# Tuning a Nanobody Against an Archaeal PemK/MazF Toxin

The target is a type II toxin-antitoxin system PemK/MazF family toxin from Archaea: MADEPAFERGHVIWHDGLFKTTARPWFVLSDDGHPFHGEEYLVAGVTTTQRPDAIELSETGWVVGGLPEPSYVSPWFVTTLKHADIDQGIGMVTDDLSATVCETVRTYLS

The starting nanobody, numbered sequentially rather than by an antibody scheme, is: QVQLVETGGGLVQPGGSLRLSCTASGFNIRYFLLTWYRQAPGKQRELVAVINSKGGSTNYTDSVRGRFTISRDNTKNMVYLQMNSLKPEDTAVYYCNVGPGASWGQGTQVTVSS

Structure prediction before any mutation:
């Protein structure tokens, strides 16, 4: 852990899901303003199910990396993940897409 | 500017070897799962090899297992594919990427011809 870099807002990562079936992707919402940055992260779930108000991770939205299926961020599905439970990063998205995701999450909390 | 640039392709005889390099710029590969894919003319792009972010775990498609080796150098921001015992069926454009990838560079052409 101490010898690994902290994940950054806009990274998409693999983590074993809460349902114990397969690793599932998560979108990193938090940055170095998080009091436990590098150890824990606020994240939003990513799914292949297209739902109203979900935010598409389009081909042009990826700076690098991607997912094998069309995928969507669920901005209402927010949790904390520990760094130790994250397998690895699989991509990162544009600043514009990150801002859209984060702003949408914020509107659900205000 | 974020880029992945593949080099090291060429024309080689069956049984020969090539080492492909992938240079990343504008981002740090150490966070990420890295992959090599290839695409032969008229075929879909296929996964060839994968290496985890720490470098300790690798996997390969069956047709290249034992002949190809993926490696990474996080300090140089590079990923490699050592290809030995090359066969005509390995002829393709080879691409590196992060994970499954969404967009693709130019790749590097590997041609194995007698």
């Amino acid at each position: 852990m101490a010898d690994e870099p902290a994940f950054e807002r806009g990274h998409v990562i693999w983590h074993d899901g809460l349902f114990k079936t397969t690793a599932r992707p998560w979108f990193v919402l938090s940055d170095d303003g998080h009091p436990f940055h590098g150890e824990e992260y606020l994240v939003a779930g990513v799914t292949t199910t297209q739902r109203p108000d979900a935010i598409e991770l389009s081909e042009t939205g990826w700076v690098v990396g991607g997912l094998p299926e069309p995928s969507y961020v669920s901005p209402w599905f927010v949790t904390t993940l520990k760094h130790a439970d994250i397998d690895q990063g699989i991509g990162m998205v544009t600043d514009d897409l990150s801002a859209t995701v984060c702003e949408t999450v914020r509107t659900y909390l205000s | 500017q974020v880029q992945l640039v593949e080099t090291g392709g060429g024309l080689v005889q069956p049984g020969g070897s090539l080492r492909l390099s992938c240079t990343a710029s504008g981002f740090n590969i150490r966070y990420f799962l890295l992959t090599w894919y290839r695409q032969a003319p008229g075929k879909q792009r296929e996964l060839v090899a994968v290496i985890n972010s720490k470098g300790g775990s690798t996997n390969y498609t069956d047709s290249v297992r034992g002949r190809f080796t993926i490696s990474r150098d996080n300090t140089k921001n590079m990923v490699y594919l050592q290809m030995n015992s090359l066969k005509p069926e390995d002829t393709a454009v080879y691409y590196c990427n992060v994970g499954p990838g969404a967009s693709w560079g130019q790749g590097t052409q590997v041609t194995v011809s007698s």

All structures here are predicted, and every verdict on binding is computed from them rather than measured.

## G101N

Problem: What does asparagine do in place of the binder's Gly101, in CDR3?

Solution: G101N ranks lower, so the parent sequence stays. Glycine only grazes the target's Gly65–Leu67 loop, while asparagine hydrogen-bonds to the Gly65 backbone. However, the binder's Pro100 loses target Gly66 and Leu67, and its Ala102 loses Trp62. The new bond may come at the expense of the loop's fit.

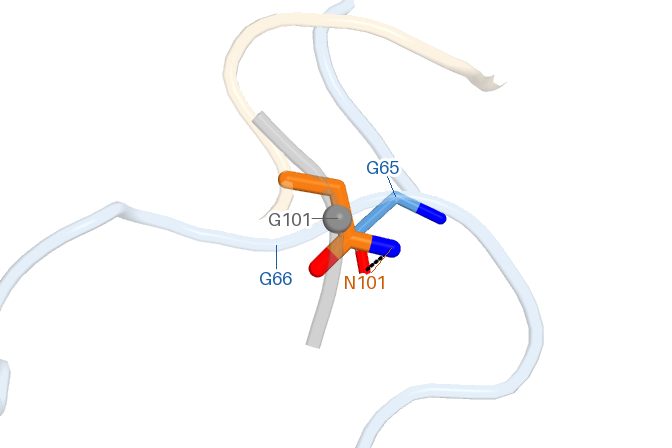
G101N beside target Gly65 and Gly66, with the old side chain gray, the new one orange and target residues blue. The close-ups each come from a single predicted structure, whose polar contacts are dashed; some don't hold up in repeat predictions, and the text doesn't count them.

## L33Y/P100Y

Problem: How does the binder fare with tyrosines at CDR1 position 33 and CDR3 position 100?

Solution: L33Y/P100Y is predicted to bind better and becomes the parent sequence. Tyr33 keeps leucine's contact with target Gln88 and its backbone hydrogen bond to Gly89, and also reaches Ile90. Tyr100 gives up proline's contact with Gly66 but lies against Leu67 and Pro68, a nonpolar surface suited to a ring. Either mutation could supply the gain.

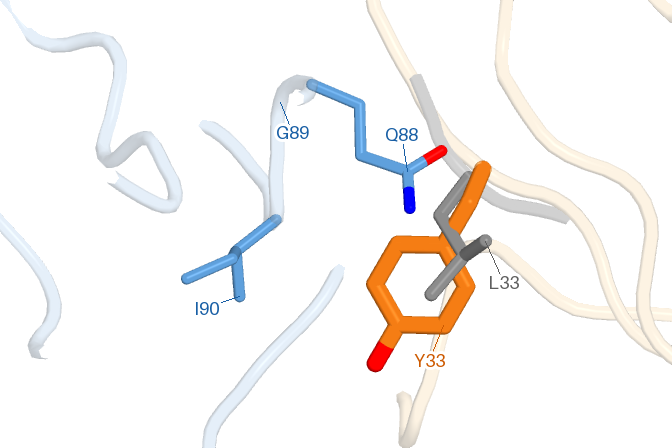
L33Y with target Gln88, Gly89 and Ile90.

## R30I/F32V

Problem: What follows from putting branched aliphatic side chains at CDR1 positions 30 and 32?

Solution: The calculation strongly disfavors R30I/F32V, and it is dropped. Ile30 touches target Pro5 just as arginine does. Val32 retains Gly89 and Gly91 but loses phenylalanine's contacts with His11 and Met92, and the binder's Tyr31 loses its backbone bond to Gly89. The missing ring is the likelier cause, though this pair cannot prove it.

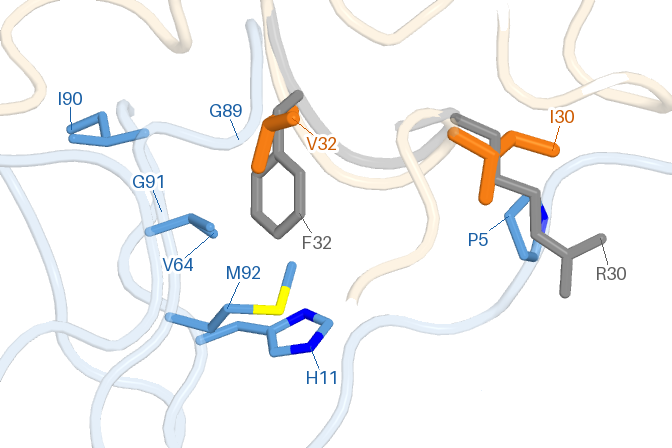
R30I/F32V with target Pro5, His11, Val64 and Gly89–Met92.

## Y31L

Problem: Can leucine stand in for the binder's Tyr31 in CDR1?

Solution: Y31L is predicted to be neutral, and the parent sequence keeps tyrosine. Leucine gives up the hydrogen bond to target Glu8 and the contact with His11, but preserves packing with Pro5 and Phe7 and the backbone bond to Gly89. Those retained features appear to matter more than the hydroxyl.

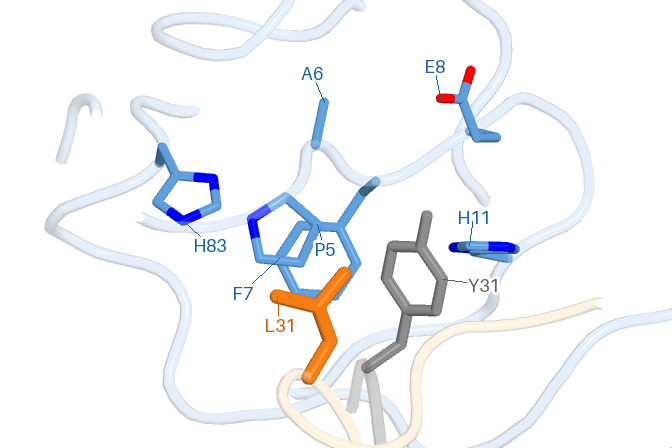
Y31L with target Pro5–Glu8, His11 and His83.

## Y33Q/S53Q/V98I/Y100A

Problem: What happens when all three CDRs change together?

Solution: Y33Q/S53Q/V98I/Y100A ranks far lower and is set aside. Gln33 hydrogen-bonds to target Gln88 but loses Ile90 and the backbone pairing with Gly89. In CDR2, Gln53 bonds to the Gly89 backbone, replacing serine's bond to Gln88. Ile98 keeps valine's partners, Val64 and Gly65, while Ala100 loses Leu67 and Pro68. The new polar bonds seem a poor trade for the lost packing and pairing.

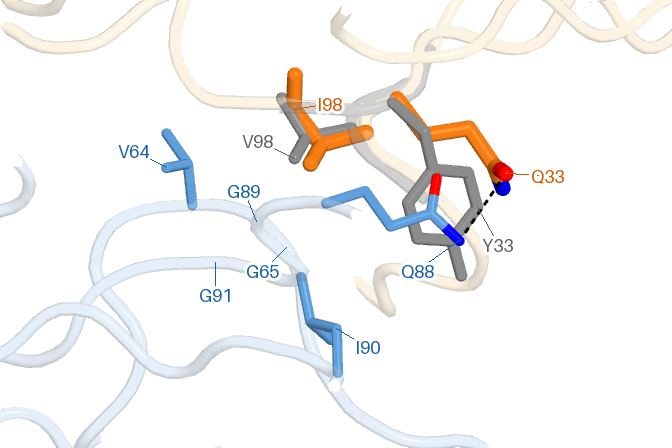
Y33Q and V98I with target Val64, Gly65 and Gln88–Gly91.

## Y31E/V98I

Problem: How does an acid at binder position 31 combine with isoleucine at 98?

Solution: Y31E/V98I is predicted to bind much worse and is not kept. Glu31 still touches target Pro5 and Phe7, but loses the bond to Glu8 and sits close to Glu4. Like charges repel, which makes this the plausible culprit. Ile98 adds contacts with Ile90 and Gly91, though its own effect is not isolated.

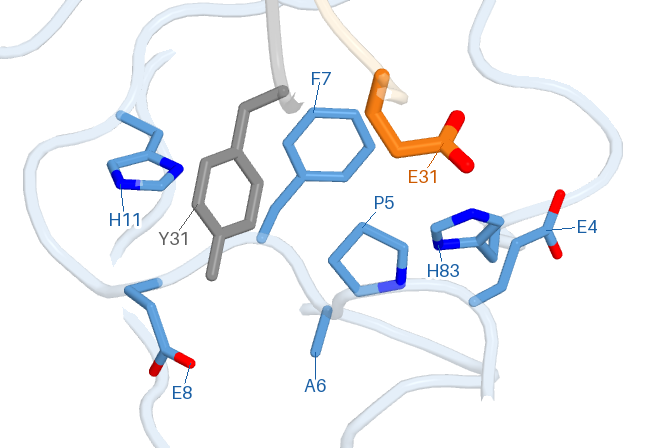
Y31E with target Glu4–Glu8, His11 and His83.

## R30K/Y33L

Problem: What comes of lysine at binder position 30 and a return to leucine at 33?

Solution: R30K/Y33L ranks about level with the parent sequence, which stays. Lys30 keeps target Pro5 and adds a salt bridge to Glu4, while Leu33 loses Ile90 but holds its backbone bond to Gly89. Either the effects cancel or neither matters much, which would suggest that Tyr100 drives the earlier gain.

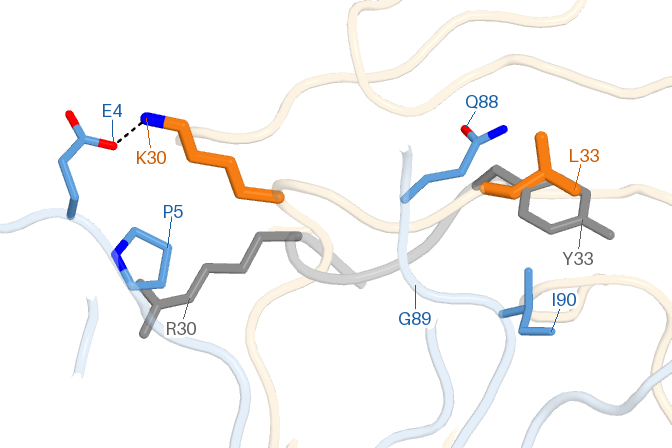
R30K/Y33L with target Glu4, Pro5 and Gln88–Ile90.

## F27Y

Problem: What does adding a hydroxyl to the binder's Phe27, in CDR1, do?

Solution: F27Y is predicted to be deleterious, so phenylalanine remains. Both rings contact target Val64 and Met92, and the contacts do not explain the drop. One possibility is that the hydroxyl sheds water in these nonpolar surroundings without finding a partner.

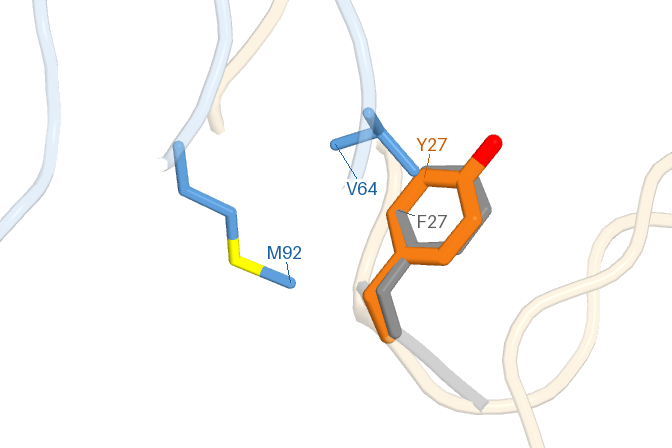
F27Y with target Val64 and Met92.

## F32A/Y33R/V98T/Y100I

Problem: How does the binder respond to replacing three aromatic residues along with Val98?

Solution: F32A/Y33R/V98T/Y100I ranks far below the parent sequence and is discarded. The prediction cannot place it reliably, so its contacts are unknown. It removes the rings that meet target His11, Ile90 and Pro68, and puts polar threonine where valine meets Val64, but no single mutation can be blamed.

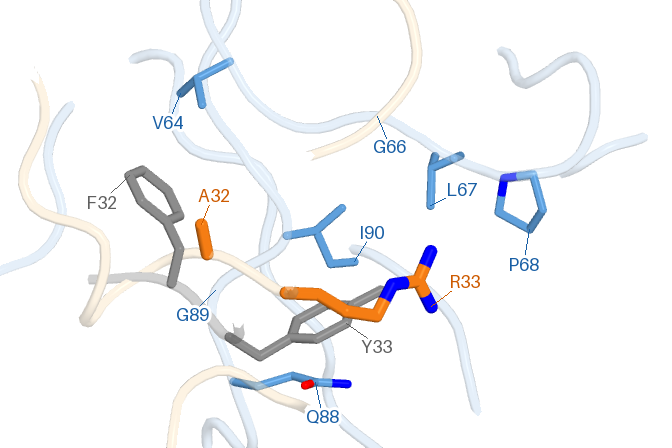
F32A and Y33R with target Val64, Gly66–Pro68 and Gln88–Ile90.

## Y31F/F32W/Y100Q/G101Y

Problem: What if CDR1 gets different rings, and the CDR3 tyrosine moves along by one position?

Solution: Y31F/F32W/Y100Q/G101Y is heavily disfavored and goes no further. No trustworthy binding arrangement emerges. Tryptophan may be too large for the phenylalanine site by target Gly89 and Gly91, or Tyr101 may crowd Gly65, but both are guesses.

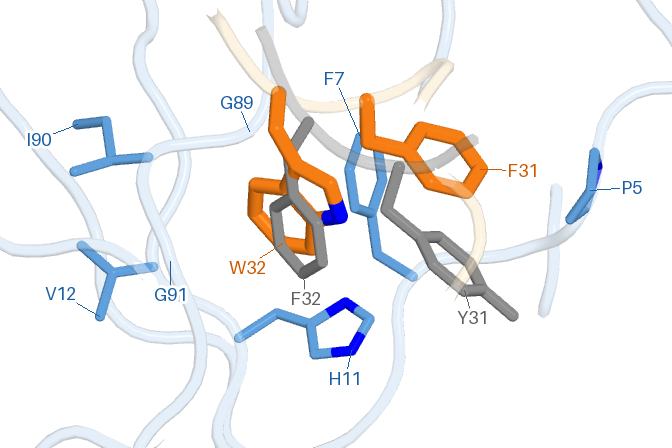
Y31F and F32W with target Pro5, Phe7, His11, Val12 and Gly89–Gly91.

## Y33L/Y100K

Problem: What is the effect of leucine at binder position 33 paired with lysine at 100?

Solution: Predicted binding is much worse for Y33L/Y100K, leaving the parent sequence unchanged. Leu33 again loses target Ile90, and Lys100 keeps Pro68 but loses Leu67. Since Y33L is tolerated alongside R30K, suspicion falls on Lys100, whose charged, flexible chain probably covers this nonpolar patch poorly.

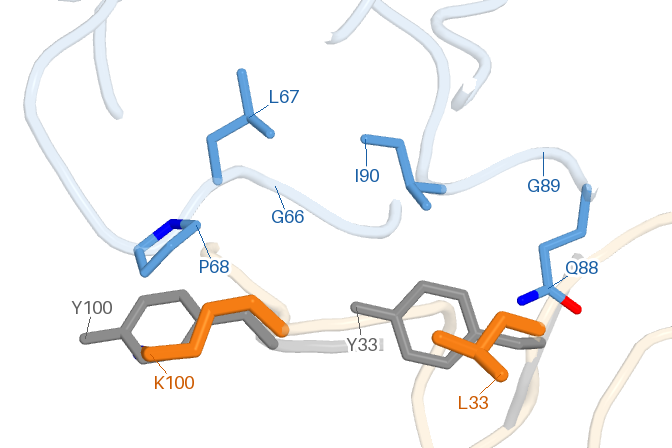
Y33L/Y100K with target Gly66–Pro68 and Gln88–Ile90.

## F32T

Problem: What happens when the binder's Phe32 alone becomes threonine?

Solution: F32T ranks far lower and is rejected. Phenylalanine spans target His11, Gly89, Gly91 and Met92, whereas the threonine variant cannot be positioned with confidence. Glycines leave room for a flat ring to lie against a strand, and a short polar side chain probably leaves that space unfilled.

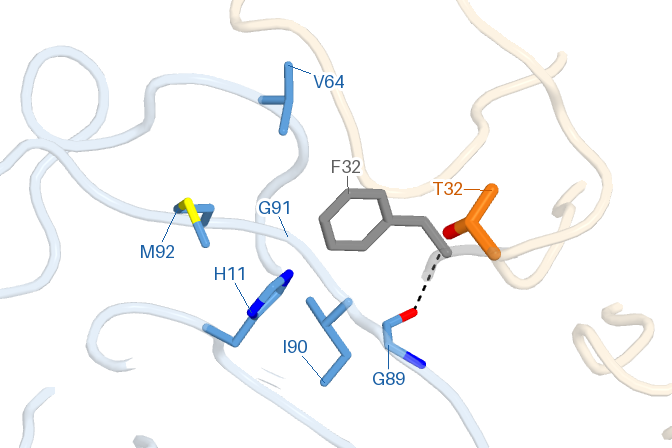
F32T with target His11, Val64 and Gly89–Met92.

## Y31R/F32T/Y33W/Y100R

Problem: How does Thr32 fare in a binder that also gains two arginines and a tryptophan?

Solution: Y31R/F32T/Y33W/Y100R is also predicted to bind far worse and is not carried forward. Its placement is too uncertain to read contacts from. F32T alone produces a similar result, so we learn only that the other mutations do not rescue it.

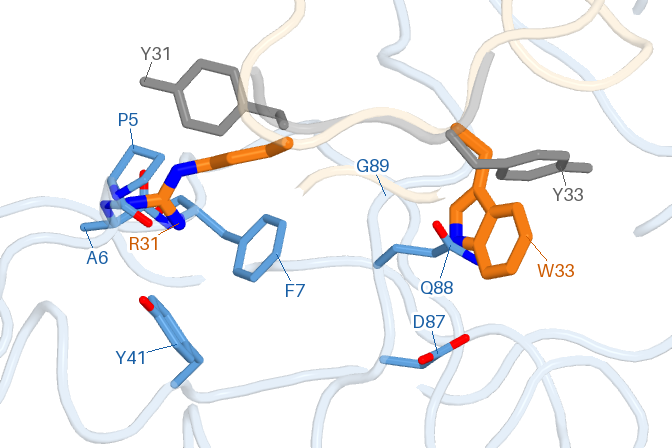
Y31R and Y33W, with the variant laid onto the earlier design's pose, near target Pro5–Phe7, Tyr41 and Asp87–Gly89.

## G101P

Problem: What does proline do at CDR3 position 101?

Solution: The calculation favors G101P, making this variant the parent sequence. Like glycine, proline only brushes target Gly65 and Gly66. Its neighbors change, however: the binder's Tyr100 gains a backbone hydrogen bond with Gly66, and Ala102 regains Trp62. Proline restricts backbone rotation and may hold CDR3 in a matching shape, which asparagine would not enforce.

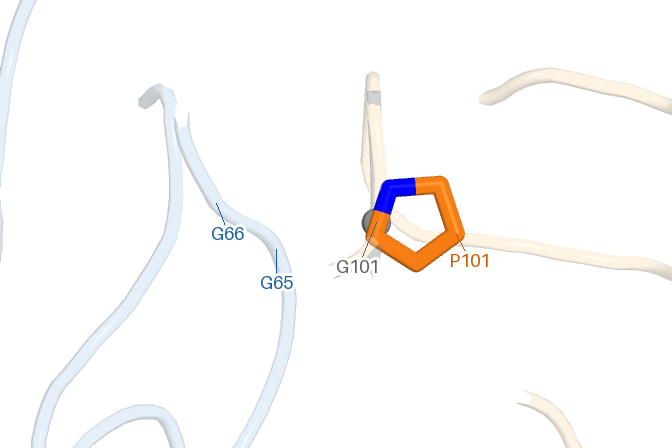
G101P beside target Gly65 and Gly66.

## Y31L/Y33M/G55D/A102S

Problem: What comes of aliphatic and sulfur-bearing side chains in CDR1, with aspartate in CDR2 and serine in CDR3?

Solution: Y31L/Y33M/G55D/A102S ranks higher and takes over as the parent sequence. Leu31 gives up target Glu8 and His11 but nestles against Pro5, Ala6 and Phe7. Met33 preserves tyrosine's contacts with Gln88 and Ile90, and both residues keep their backbone bonds to Gly89. Ser102 loses alanine's contact with Glu59 but adds a side-chain hydrogen bond to the Gly65 backbone.

Asp55, like the glycine before it, makes no lasting contact. Nearby, the binder's Asn52 gains a hydrogen bond to target Asp87, while Lys54 loses its salt bridge to Glu4. Y31L is neutral alone in an earlier parent sequence, and the credit here cannot be divided.

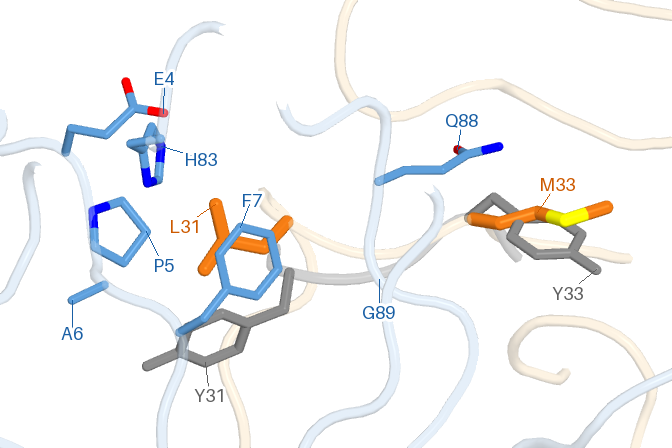
Y31L and Y33M with target Glu4–Phe7, His83, Gln88 and Gly89.

## N28T/L31T/Y100R/P101A

Problem: How do two CDR1 threonines combine with arginine and alanine in CDR3?

Solution: N28T/L31T/Y100R/P101A is predicted to be strongly deleterious, so the parent sequence stands. Thr28 keeps target Pro5, and Thr31 swaps Ala6 for Glu4. Arg100 gains a backbone bond to Leu67 but no longer packs against it, and Ala101 touches Gly65. The binder's Phe32 and Met33 both lose Ile90. Poorer nonpolar packing and a looser CDR3 could each contribute.

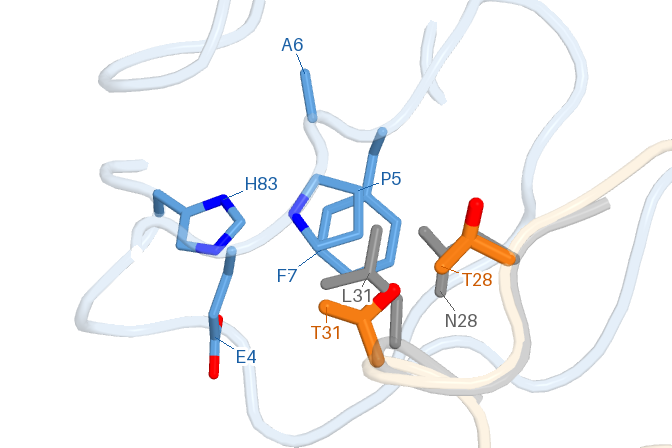
N28T and L31T with target Glu4–Phe7 and His83.

## The resulting design

The best design differs from the start by Y31L/L33M/G55D/P100Y/G101P/A102S. It ranks far higher, and its interface is predicted with confidence.

Its sequence is: QVQLVETGGGLVQPGGSLRLSCTASGFNIRLFMLTWYRQAPGKQRELVAVINSKDGSTNYTDSVRGRFTISRDNTKNMVYLQMNSLKPEDTAVYYCNVGYPSSWGQGTQVTVSS

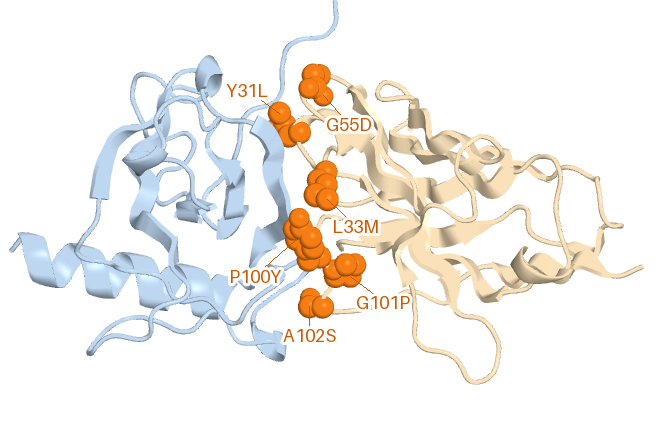
The whole final complex, with the target pale blue, the binder pale orange and side chains that differ from the start as orange spheres.

## What this target wants from a binder

The predictions favor a CDR1 that pairs with the target's Gln88–Met92 strand through backbone bonds from positions 31 and 33 to Gly89. Between them, Phe32 has the clearest support of any side chain, as every variant replacing it ranks far lower. Position 31 accepts leucine or tyrosine against target Pro5 and Phe7, and position 33 accepts methionine, tyrosine or leucine. Position 27, beside target Met92, prefers phenylalanine to tyrosine.

In CDR3, the calculation favors tyrosine at 100 against target Leu67 and Pro68, followed by proline at 101. The best design also keeps Val98 against target Val64 and Ile90, uses Ser102 to bond with Gly65, and places polar CDR2 residues 52–54 by Asp87 and Gln88, though their individual value is untested.

The predictions argue against threonine at 32, tyrosine at 27 and asparagine at 101. Less directly, from combined mutations, they argue against an acid at 31 near target Glu4 and small or charged residues at 100. Extra hydrogen bonds appear not to make up for lost nonpolar packing or a disturbed loop.